Scientist: A tyrosine on a loop stands out at this site on the AB hydrolase-1 domain-containing protein from Candidatus Woesebacteria. Our binder is a nanobody, numbered sequentially along its chain.

The target is: MKTIILPGYSLHNKDWAQDLKRELNLGHEIIVHNWEHWQGKASLSPRRETARILQELGEGEVNIIAKSVGTFICVILAPNLKGRVRKVILCGIPSVSNDRKEKFIDGLREIPSENVICFQNAGDPFASYDEVKIFLAGVSPKIKVIKKERSDHSYPYPEEFTRFLNE

The starting nanobody is: QVQLVESGGGLVQAGGSLRLSCAASGYTFSIIEMGWFRQAPGKEREGVAAMNWDDGRPLYADSVKGRFTISRDKGKNTVYLQMDSLKPEDTATYYCAAALVSRGGVFSRQWGQGTQVTVSS

The two are predicted to dock like this:
């Protein structure tokens, strides 16, 4: 079993992901996925990043922790894992458009709702907790959405992530 | 479409200082991060400094830590790079870069035209 971290778009998400990896207490391998665009060489390509992630994961059961743009890659990646996805943590979903809703429906279809959780800051500048709660109710109404009392795009919740992944 | 307007490049002697600025303007967007990349002839473009727009935290390449300072004016959508103790190795075209997200959730990076920084020994 492995847990992969799919971070946000900006360079600062590298530090967030490395800090999270150090603080998670899971007892199995934790992979931080590094986006190619952090090196300034390319634009974000979901197809290419999905291929790179599949190579990193190899075989076996997988948990996913996805933040911000990482949540968009998560829903593309999950069907390509063909039932290997055990649990998914979403945080900081940055857009709640109808087009995104359909992509989340498709990407999460094979994962039981009790194995998906979302953490969303109340005042997240890209999408509020209230907006994401409505959005995820339209994706799967049983997905739990946890409100956090922050107004930024920071998701430093290693204890809650560990608890969910160990349940 | 977002436009990035850079200024502040030029020629300076080693040990000298320059200050770059970059203002973002244009259609509706959300700034995630603004910062600077540089490219010397025959080399790959590399990150120099970045400013997380939400909380104002800076990030620096190891080669510039302690010499360069990134700052912002959030109200003007402007990022600044104070470059002190300049070395000939800092000679490059410096590009402003902004990581943006549209209302539809499309993530992109926009680039300025670049400004030349030349450090003579």
């Amino acid at each position: 079993m492995k847990t992969i971290i799919l971070p946000g778009y900006s360079l600062h998400n590298k530090d967030w992901a490395q800090d999270l990896k150090r603080e998670l207490n899971l007892g199995h391998e934790i992979i931080v996925h590094n986006w190619e665009h952090w090196q300034g060489k390319a634009s974000l390509s979901p197809r290419r990043e999905t291929a790179r992630i599949l190579q990193e994961l190899g075989e076996g059961e997988v948990n996913i922790i996805a933040k911000s743009v990482g949540t968009f890659i998560c829903v593309i990646l999950a069907p390509n894992l063909k039932g290997r996805v055990r649990k998914v943590i979403l945080c900081g979903i940055p857009s709640v458009s109808n087009d995104r809703k359909e992509k989340f429906i498709d990407g999460l279809r094979e994962i039981p709702s009790e194995n998906v959780i979302c953490f969303q800051n109340a005042g997240d500048p890209f999408a509020s907790y209230d907006e994401v709660k409505i959005f995820l109710a339209g994706v799967s109404p049983k997905i739990k959405v946890i409100k956090k009392e922050r107004s930024d795009h920071s998701y430093p919740y290693p204890e809650e992530f560990t608890r969910f992944l160990n349940e | 479409q977002v436009q990035l307007v850079e200024s502040g490049g030029g020629l300076v002697q080693a040990g000298g200082s320059l200050r770059l600025s970059c203002a973002a303007s244009g259609y509706t967007f959300s700034i995630i991060e603004m910062g600077w990349f540089r490219q010397a002839p025959g080399k790959e473009r590399e990150g120099v400094a970045a400013m997380n727009w939400d909380d104002g935290r800076p990030l620096y390449a190891d080669s510039v830590k302690g010499r360069f300072t990134i700052s912002r004016d959030k109200g003007k959508n402007t990022v600044y790079l104070q470059m002190d103790s300049l070395k000939p190795e800092d000679t490059a075209t410096y590009y402003c870069a902004a990581a943006l997200v549209s209302r539809g959730g499309v993530f992109s990076r926009q680039w300025g035209q670049g400004t030349q920084v030349t450090v003579s020994s």

Colleague: Every structure and outcome here is a computed prediction, with nothing measured at the bench. We compare each mutant with the baseline, the best design so far.

Scientist: What does D54R do in the binder's CDR2?

Colleague: It ranks lower. Arginine removes a like-charge pairing with target D152, but settles against target P125 and gives up a hydrogen bond to the target's H153 backbone. Binder S30 and F107 also lose touch with target F126 and F72, respectively. Those losses may outweigh the charge relief.

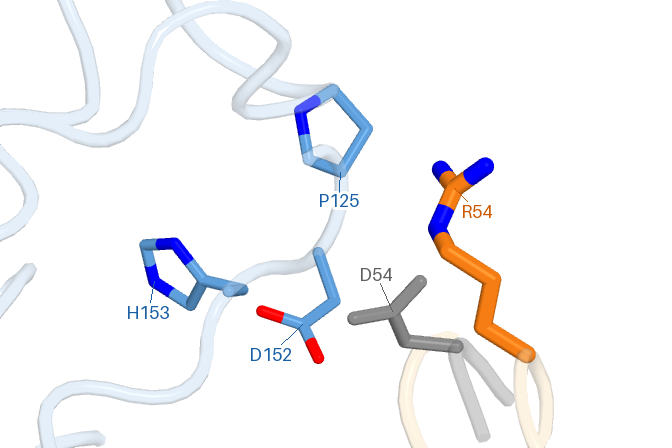
D54R near target P125, D152 and H153, with the old side chain gray, the new one orange and target residues blue. Throughout, dashed lines are the polar contacts of just the one model drawn; the text follows the consensus of the predictions, so the two can differ.

Scientist: And G104Q/R109V in CDR3?

Colleague: That scores far below the baseline. Binder G104 hydrogen-bonds through its backbone to target S95, and R109 bonds to the target's H37 backbone, which a valine side chain cannot do. The mutant has no reliable placement, and neither swap can be blamed alone.

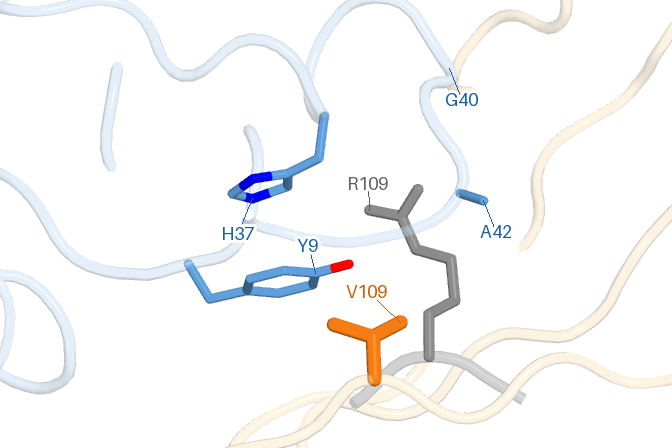
R109V with target Y9, H37, G40 and A42.

Scientist: What about G105I in the same loop?

Colleague: It is strongly disfavored by the calculation. The glycine's backbone bonds to target R100, while the mutant's position is uncertain. A side chain may crowd this spot or restrict the loop's shape.

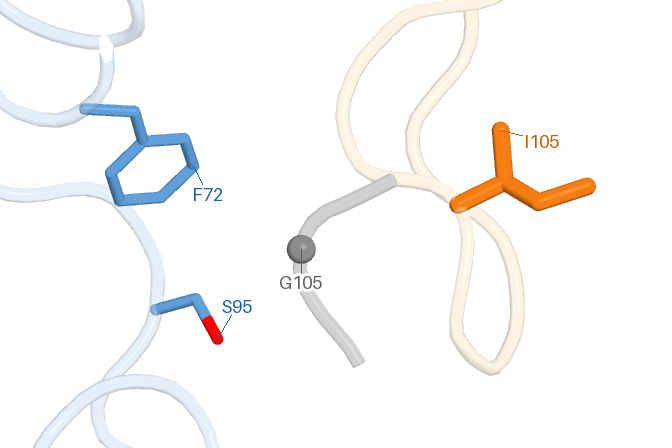
G105I laid onto the earlier pose, beside target F72 and S95.

Scientist: Suppose we change CDR1 and CDR3 with E33R/G104D?

Colleague: It is much less likely to bind, by the model, and finds no dependable fit. Binder E33 rests on target S10 and hydrogen-bonds to H12 and the L11 backbone. Reversing its charge could disrupt that, though the glycine swap may also contribute.

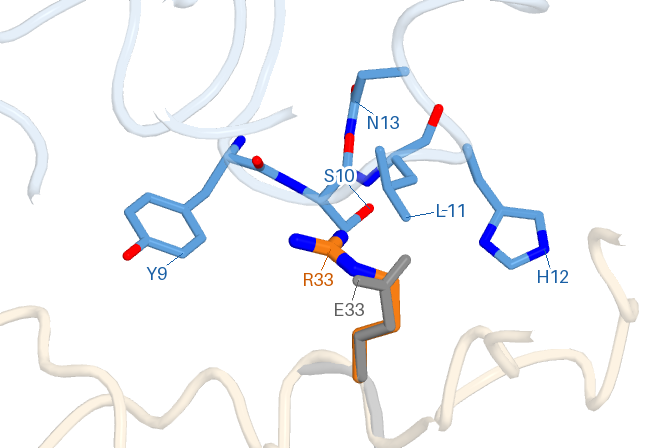
E33R overlaid on the earlier pose, with target Y9 through N13.

Scientist: And E33F by itself?

Colleague: It ranks far lower, with no clear docking position. Phenylalanine offers bulk but cannot accept glutamate's hydrogen bonds, which suggests those bonds matter.

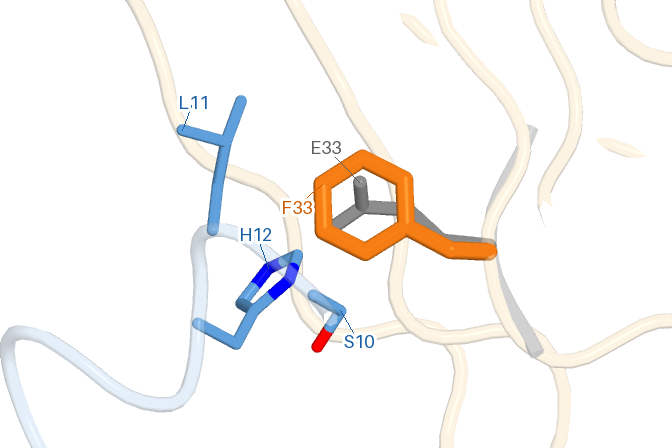
E33F placed on the earlier pose, with target S10, L11 and H12.

Scientist: How does D55L/L59G fare in CDR2?

Colleague: It scores far below the baseline, and its placement is unresolved. Binder D55 only grazes target S154, whereas L59 lies against target L11 and H12. Glycine removes that nonpolar cover, a plausible cost, but the swaps come together.

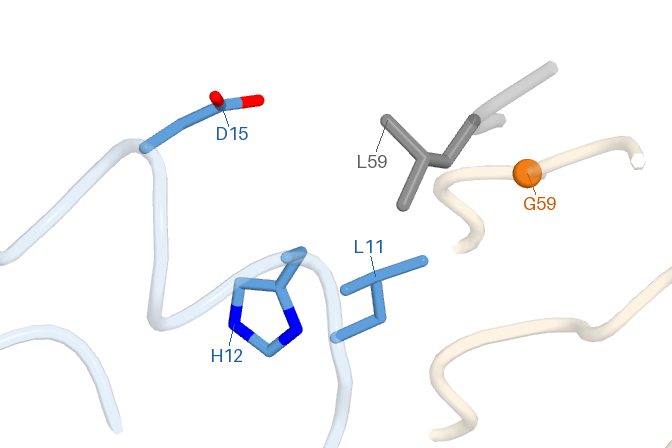
L59G with target L11, H12 and D15.

Scientist: What happens with S108H in CDR3?

Colleague: It ranks about level, so the baseline stays. Serine and histidine both merely brush target Y9, the loop tyrosine.

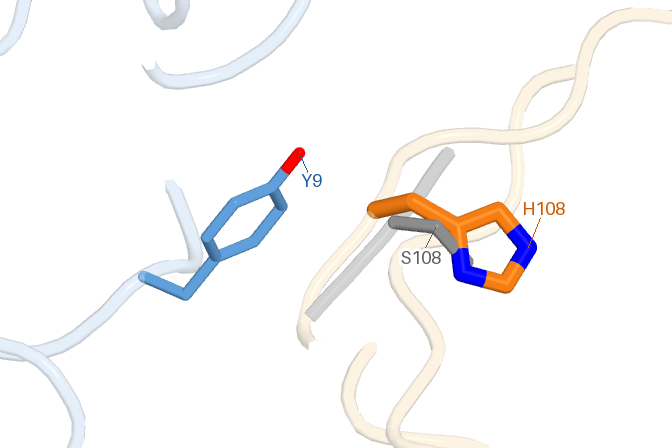
S108H beside target Y9.

Scientist: And I32Y/G105A, in CDR1 and CDR3?

Colleague: The calculation strongly disfavors it and gives no trustworthy complex. Binder I32 leans on target F126. Tyrosine may be too large there, or even alanine too much at 105; the pair cannot tell us which.

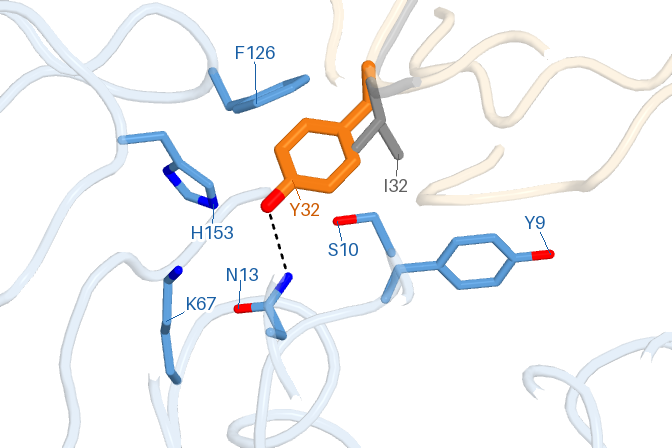
I32Y among target residues including Y9, F126 and H153.

Scientist: What about N52Q/G104R, in CDR2 and CDR3?

Colleague: It scores about the same and is not kept. Glutamine preserves the contact with target H12, and binder E33 gains a bond to that residue's backbone. Arginine trades the backbone bond to target S95 for a salt bridge with target D99, perhaps an even exchange.

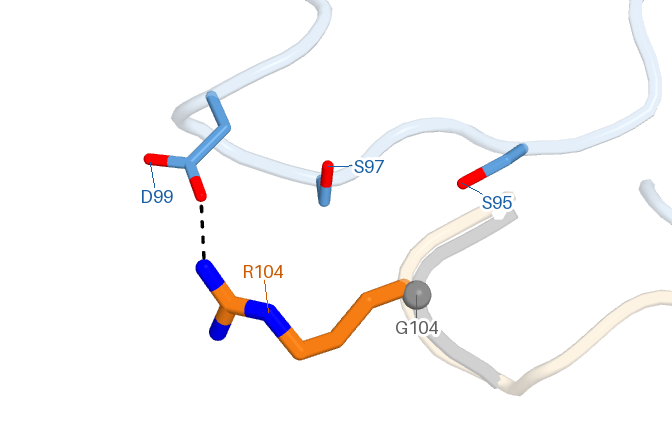
G104R with target S95, S97 and D99.

Scientist: How about G105M?

Colleague: It ranks lower, without a reliable pose. Flexible methionine costs less than branched isoleucine, but both results fit a position that prefers glycine's small size or backbone freedom.

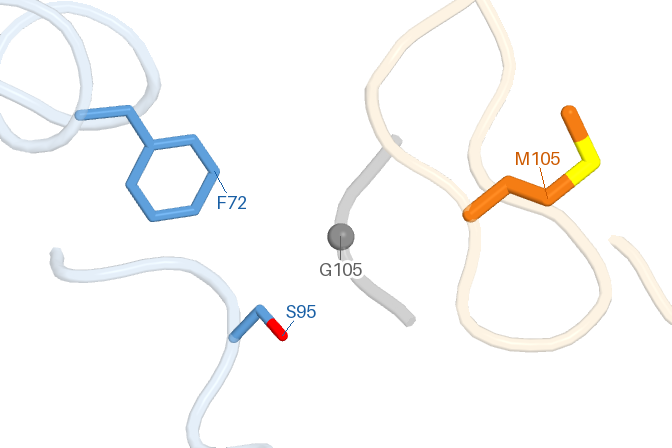
G105M superimposed on the earlier pose, near target F72 and S95.

Scientist: And V101I/S108H, both in CDR3?

Colleague: That ranks higher and becomes the baseline. The pose shifts, and residue 101 moves from target F126 to F72 and P94, nonpolar partners suited to isoleucine. Binder E33 gains contact with target Y9, N52 bonds to target S10, and R57 meets target H12. Meanwhile, E33 loses its hydrogen bonds and framework F37 leaves target G40. H108 makes no lasting contact and is neutral alone, so I101 probably drives the gain.

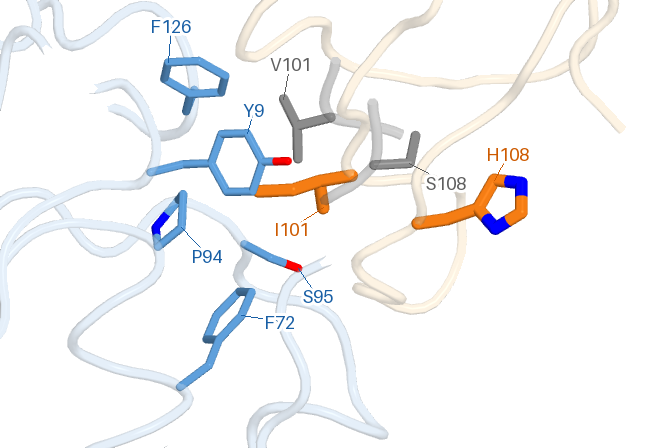
V101I/S108H with target Y9, F72, P94, S95 and F126.

Scientist: What does A99D do in that design's CDR3?

Colleague: It is more likely to bind, by the model, and is carried forward. Aspartate keeps alanine's contact with target Y9 and reaches S10 with a hydrogen bond, apparently a good polar match. The pose shifts again, and binder E33 bonds to target H12 and the L11 and H12 backbones. In exchange, binder I32 and E33 ease off target Y9, and N52 loses its bond to S10.

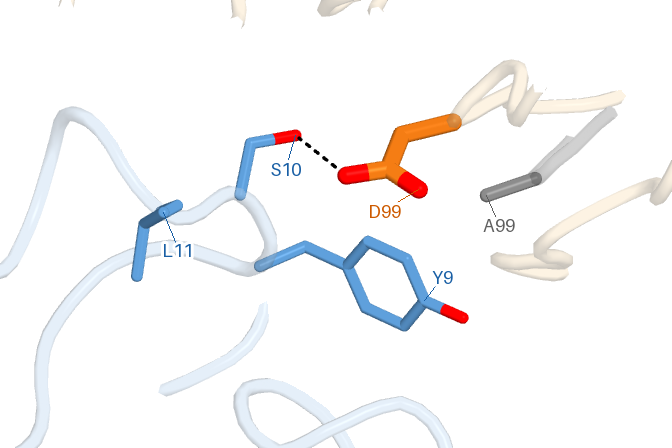
A99D with target Y9, S10 and L11.

Scientist: And F107L, further along CDR3?

Colleague: It scores far below the baseline and cannot be placed with confidence. The phenylalanine ring nestles among target Y9, V69, F72 and P94. Leucine is hydrophobic too, but probably lacks the size and flat face to fill that pocket.

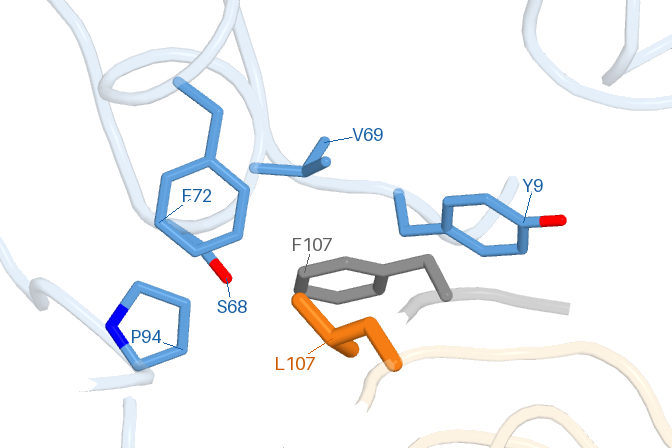
F107L with target Y9, S68, V69, F72 and P94.

Scientist: How does I32L/N52D compare?

Colleague: It is disfavored by the calculation. In this baseline, I32 only skims target S10, H12 and F126, while leucine sits against Y9 and F126. Residue 52 touches target H12 either way, so the contacts don't explain the drop. An extra negative charge near the binder's own acids might.

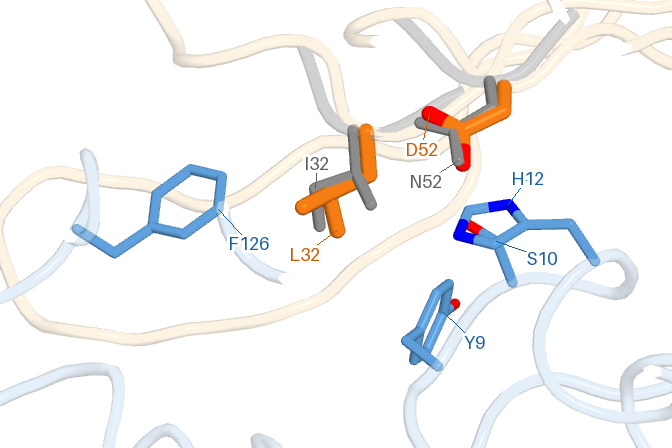
I32L/N52D with target Y9, S10, H12 and F126.

Scientist: And I32L/D54E?

Colleague: It scores above the baseline, and both swaps stay. Leucine again meets target Y9 and F126. The longer glutamate keeps the bond to the target's H153 backbone and adds packing against that residue, although the like charge of D152 remains close. Neither swap is isolated, but sharing I32L with the previous mutant casts suspicion on N52D there.

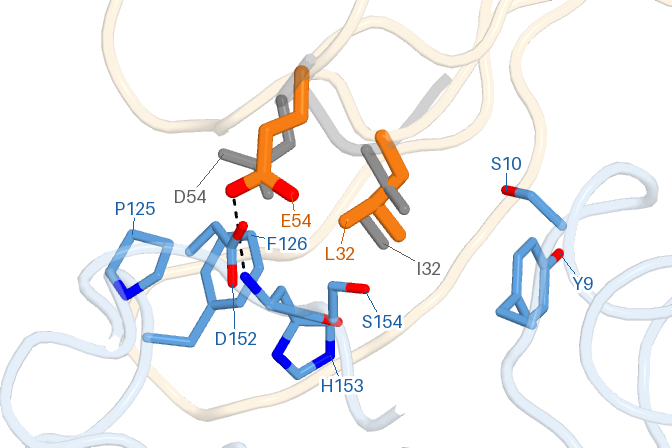
I32L/D54E with target residues including Y9, F126, D152 and H153.

Scientist: What about E33Y/N52T?

Colleague: It ranks far lower, with no convincing arrangement. Tyrosine is unlikely to reproduce glutamate's bonds to target L11 and H12, though threonine may also disturb the contact between binder residue 52 and H12.

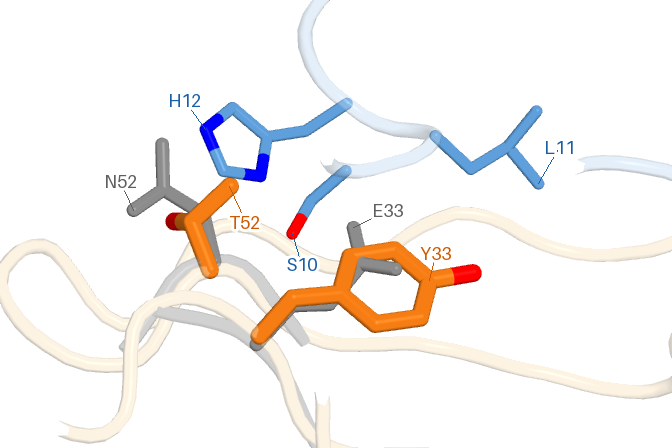
E33Y/N52T laid onto the earlier pose, with target S10, L11 and H12.

Scientist: And I101L/G104F in CDR3?

Colleague: It ranks about even, leaving the baseline unchanged. By now I101 is back against target F126, and leucine keeps that contact. Phenylalanine loses the backbone bond to target S95 and hardly reaches it, suggesting that bond is dispensable.

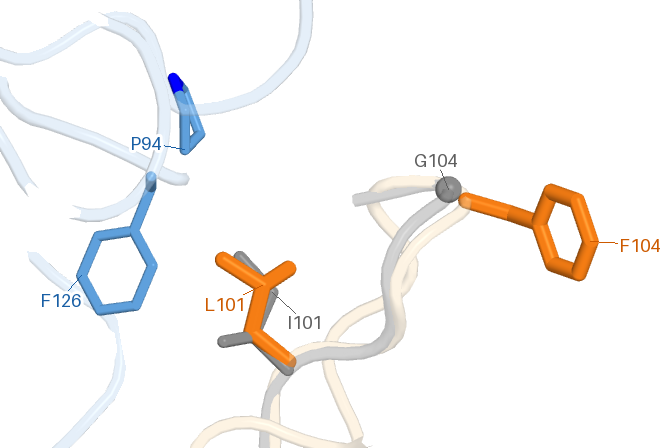
I101L/G104F with target P94 and F126.

Scientist: What does E33H give?

Colleague: A mutant much less likely to bind, by the model, with no settled pose. Histidine can hydrogen-bond, but its ring presumably cannot match how a carboxylate engages target H12 and the L11 and H12 backbones together.

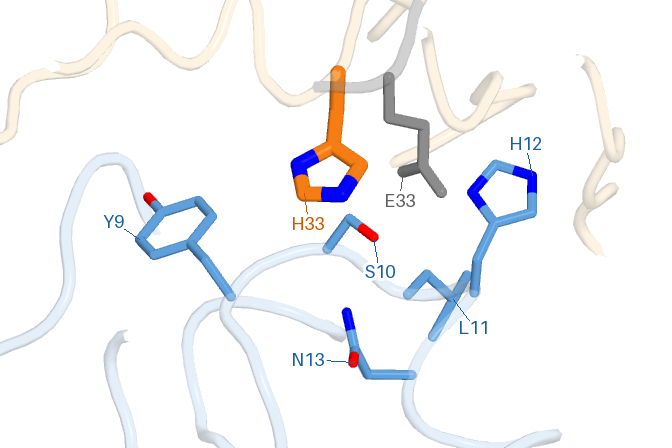
E33H with target Y9 through N13.

Scientist: Which design comes out best overall?

Colleague: The one carrying I32L/D54E/A99D/V101I/S108H, which ranks far above the start and has a confidently predicted interface.

Its sequence is: QVQLVESGGGLVQAGGSLRLSCAASGYTFSILEMGWFRQAPGKEREGVAAMNWEDGRPLYADSVKGRFTISRDKGKNTVYLQMDSLKPEDTATYYCAADLISRGGVFHRQWGQGTQVTVSS

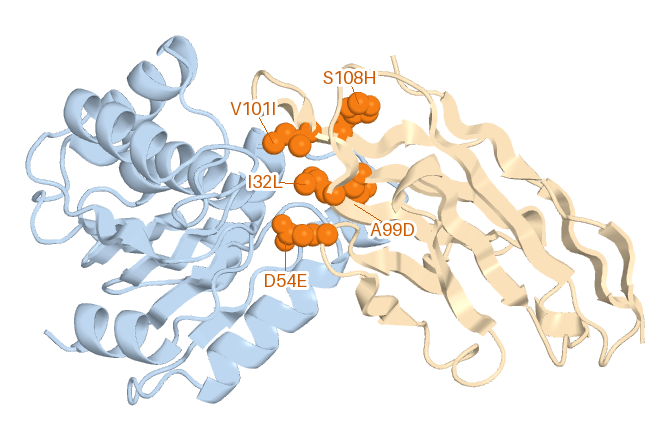
The whole final complex, with the target pale blue, the binder pale orange and side chains that differ from the start as orange spheres.

Scientist: So what does this target want from a binder?

Colleague: The predictions favor two anchors: glutamate at binder position 33, bonding to target L11 and H12, and phenylalanine at 107, filling the pocket beside target Y9. Around them, they favor aspartate at 99 for target S10, aliphatic side chains at 32 and 101 for the target's aromatic rings, and an acid at 54 that reaches the target's H153 backbone. The final model also retains binder L59 on target L11, R109 bonded to target H37, and a salt bridge from framework E44 to target K41, though none is tested alone.

Binder positions 104 and 108 tolerate some variety. The calculations argue against replacing E33, shrinking F107, giving G105 a bulky side chain, or choosing arginine at 54 simply because a target acid lies nearby.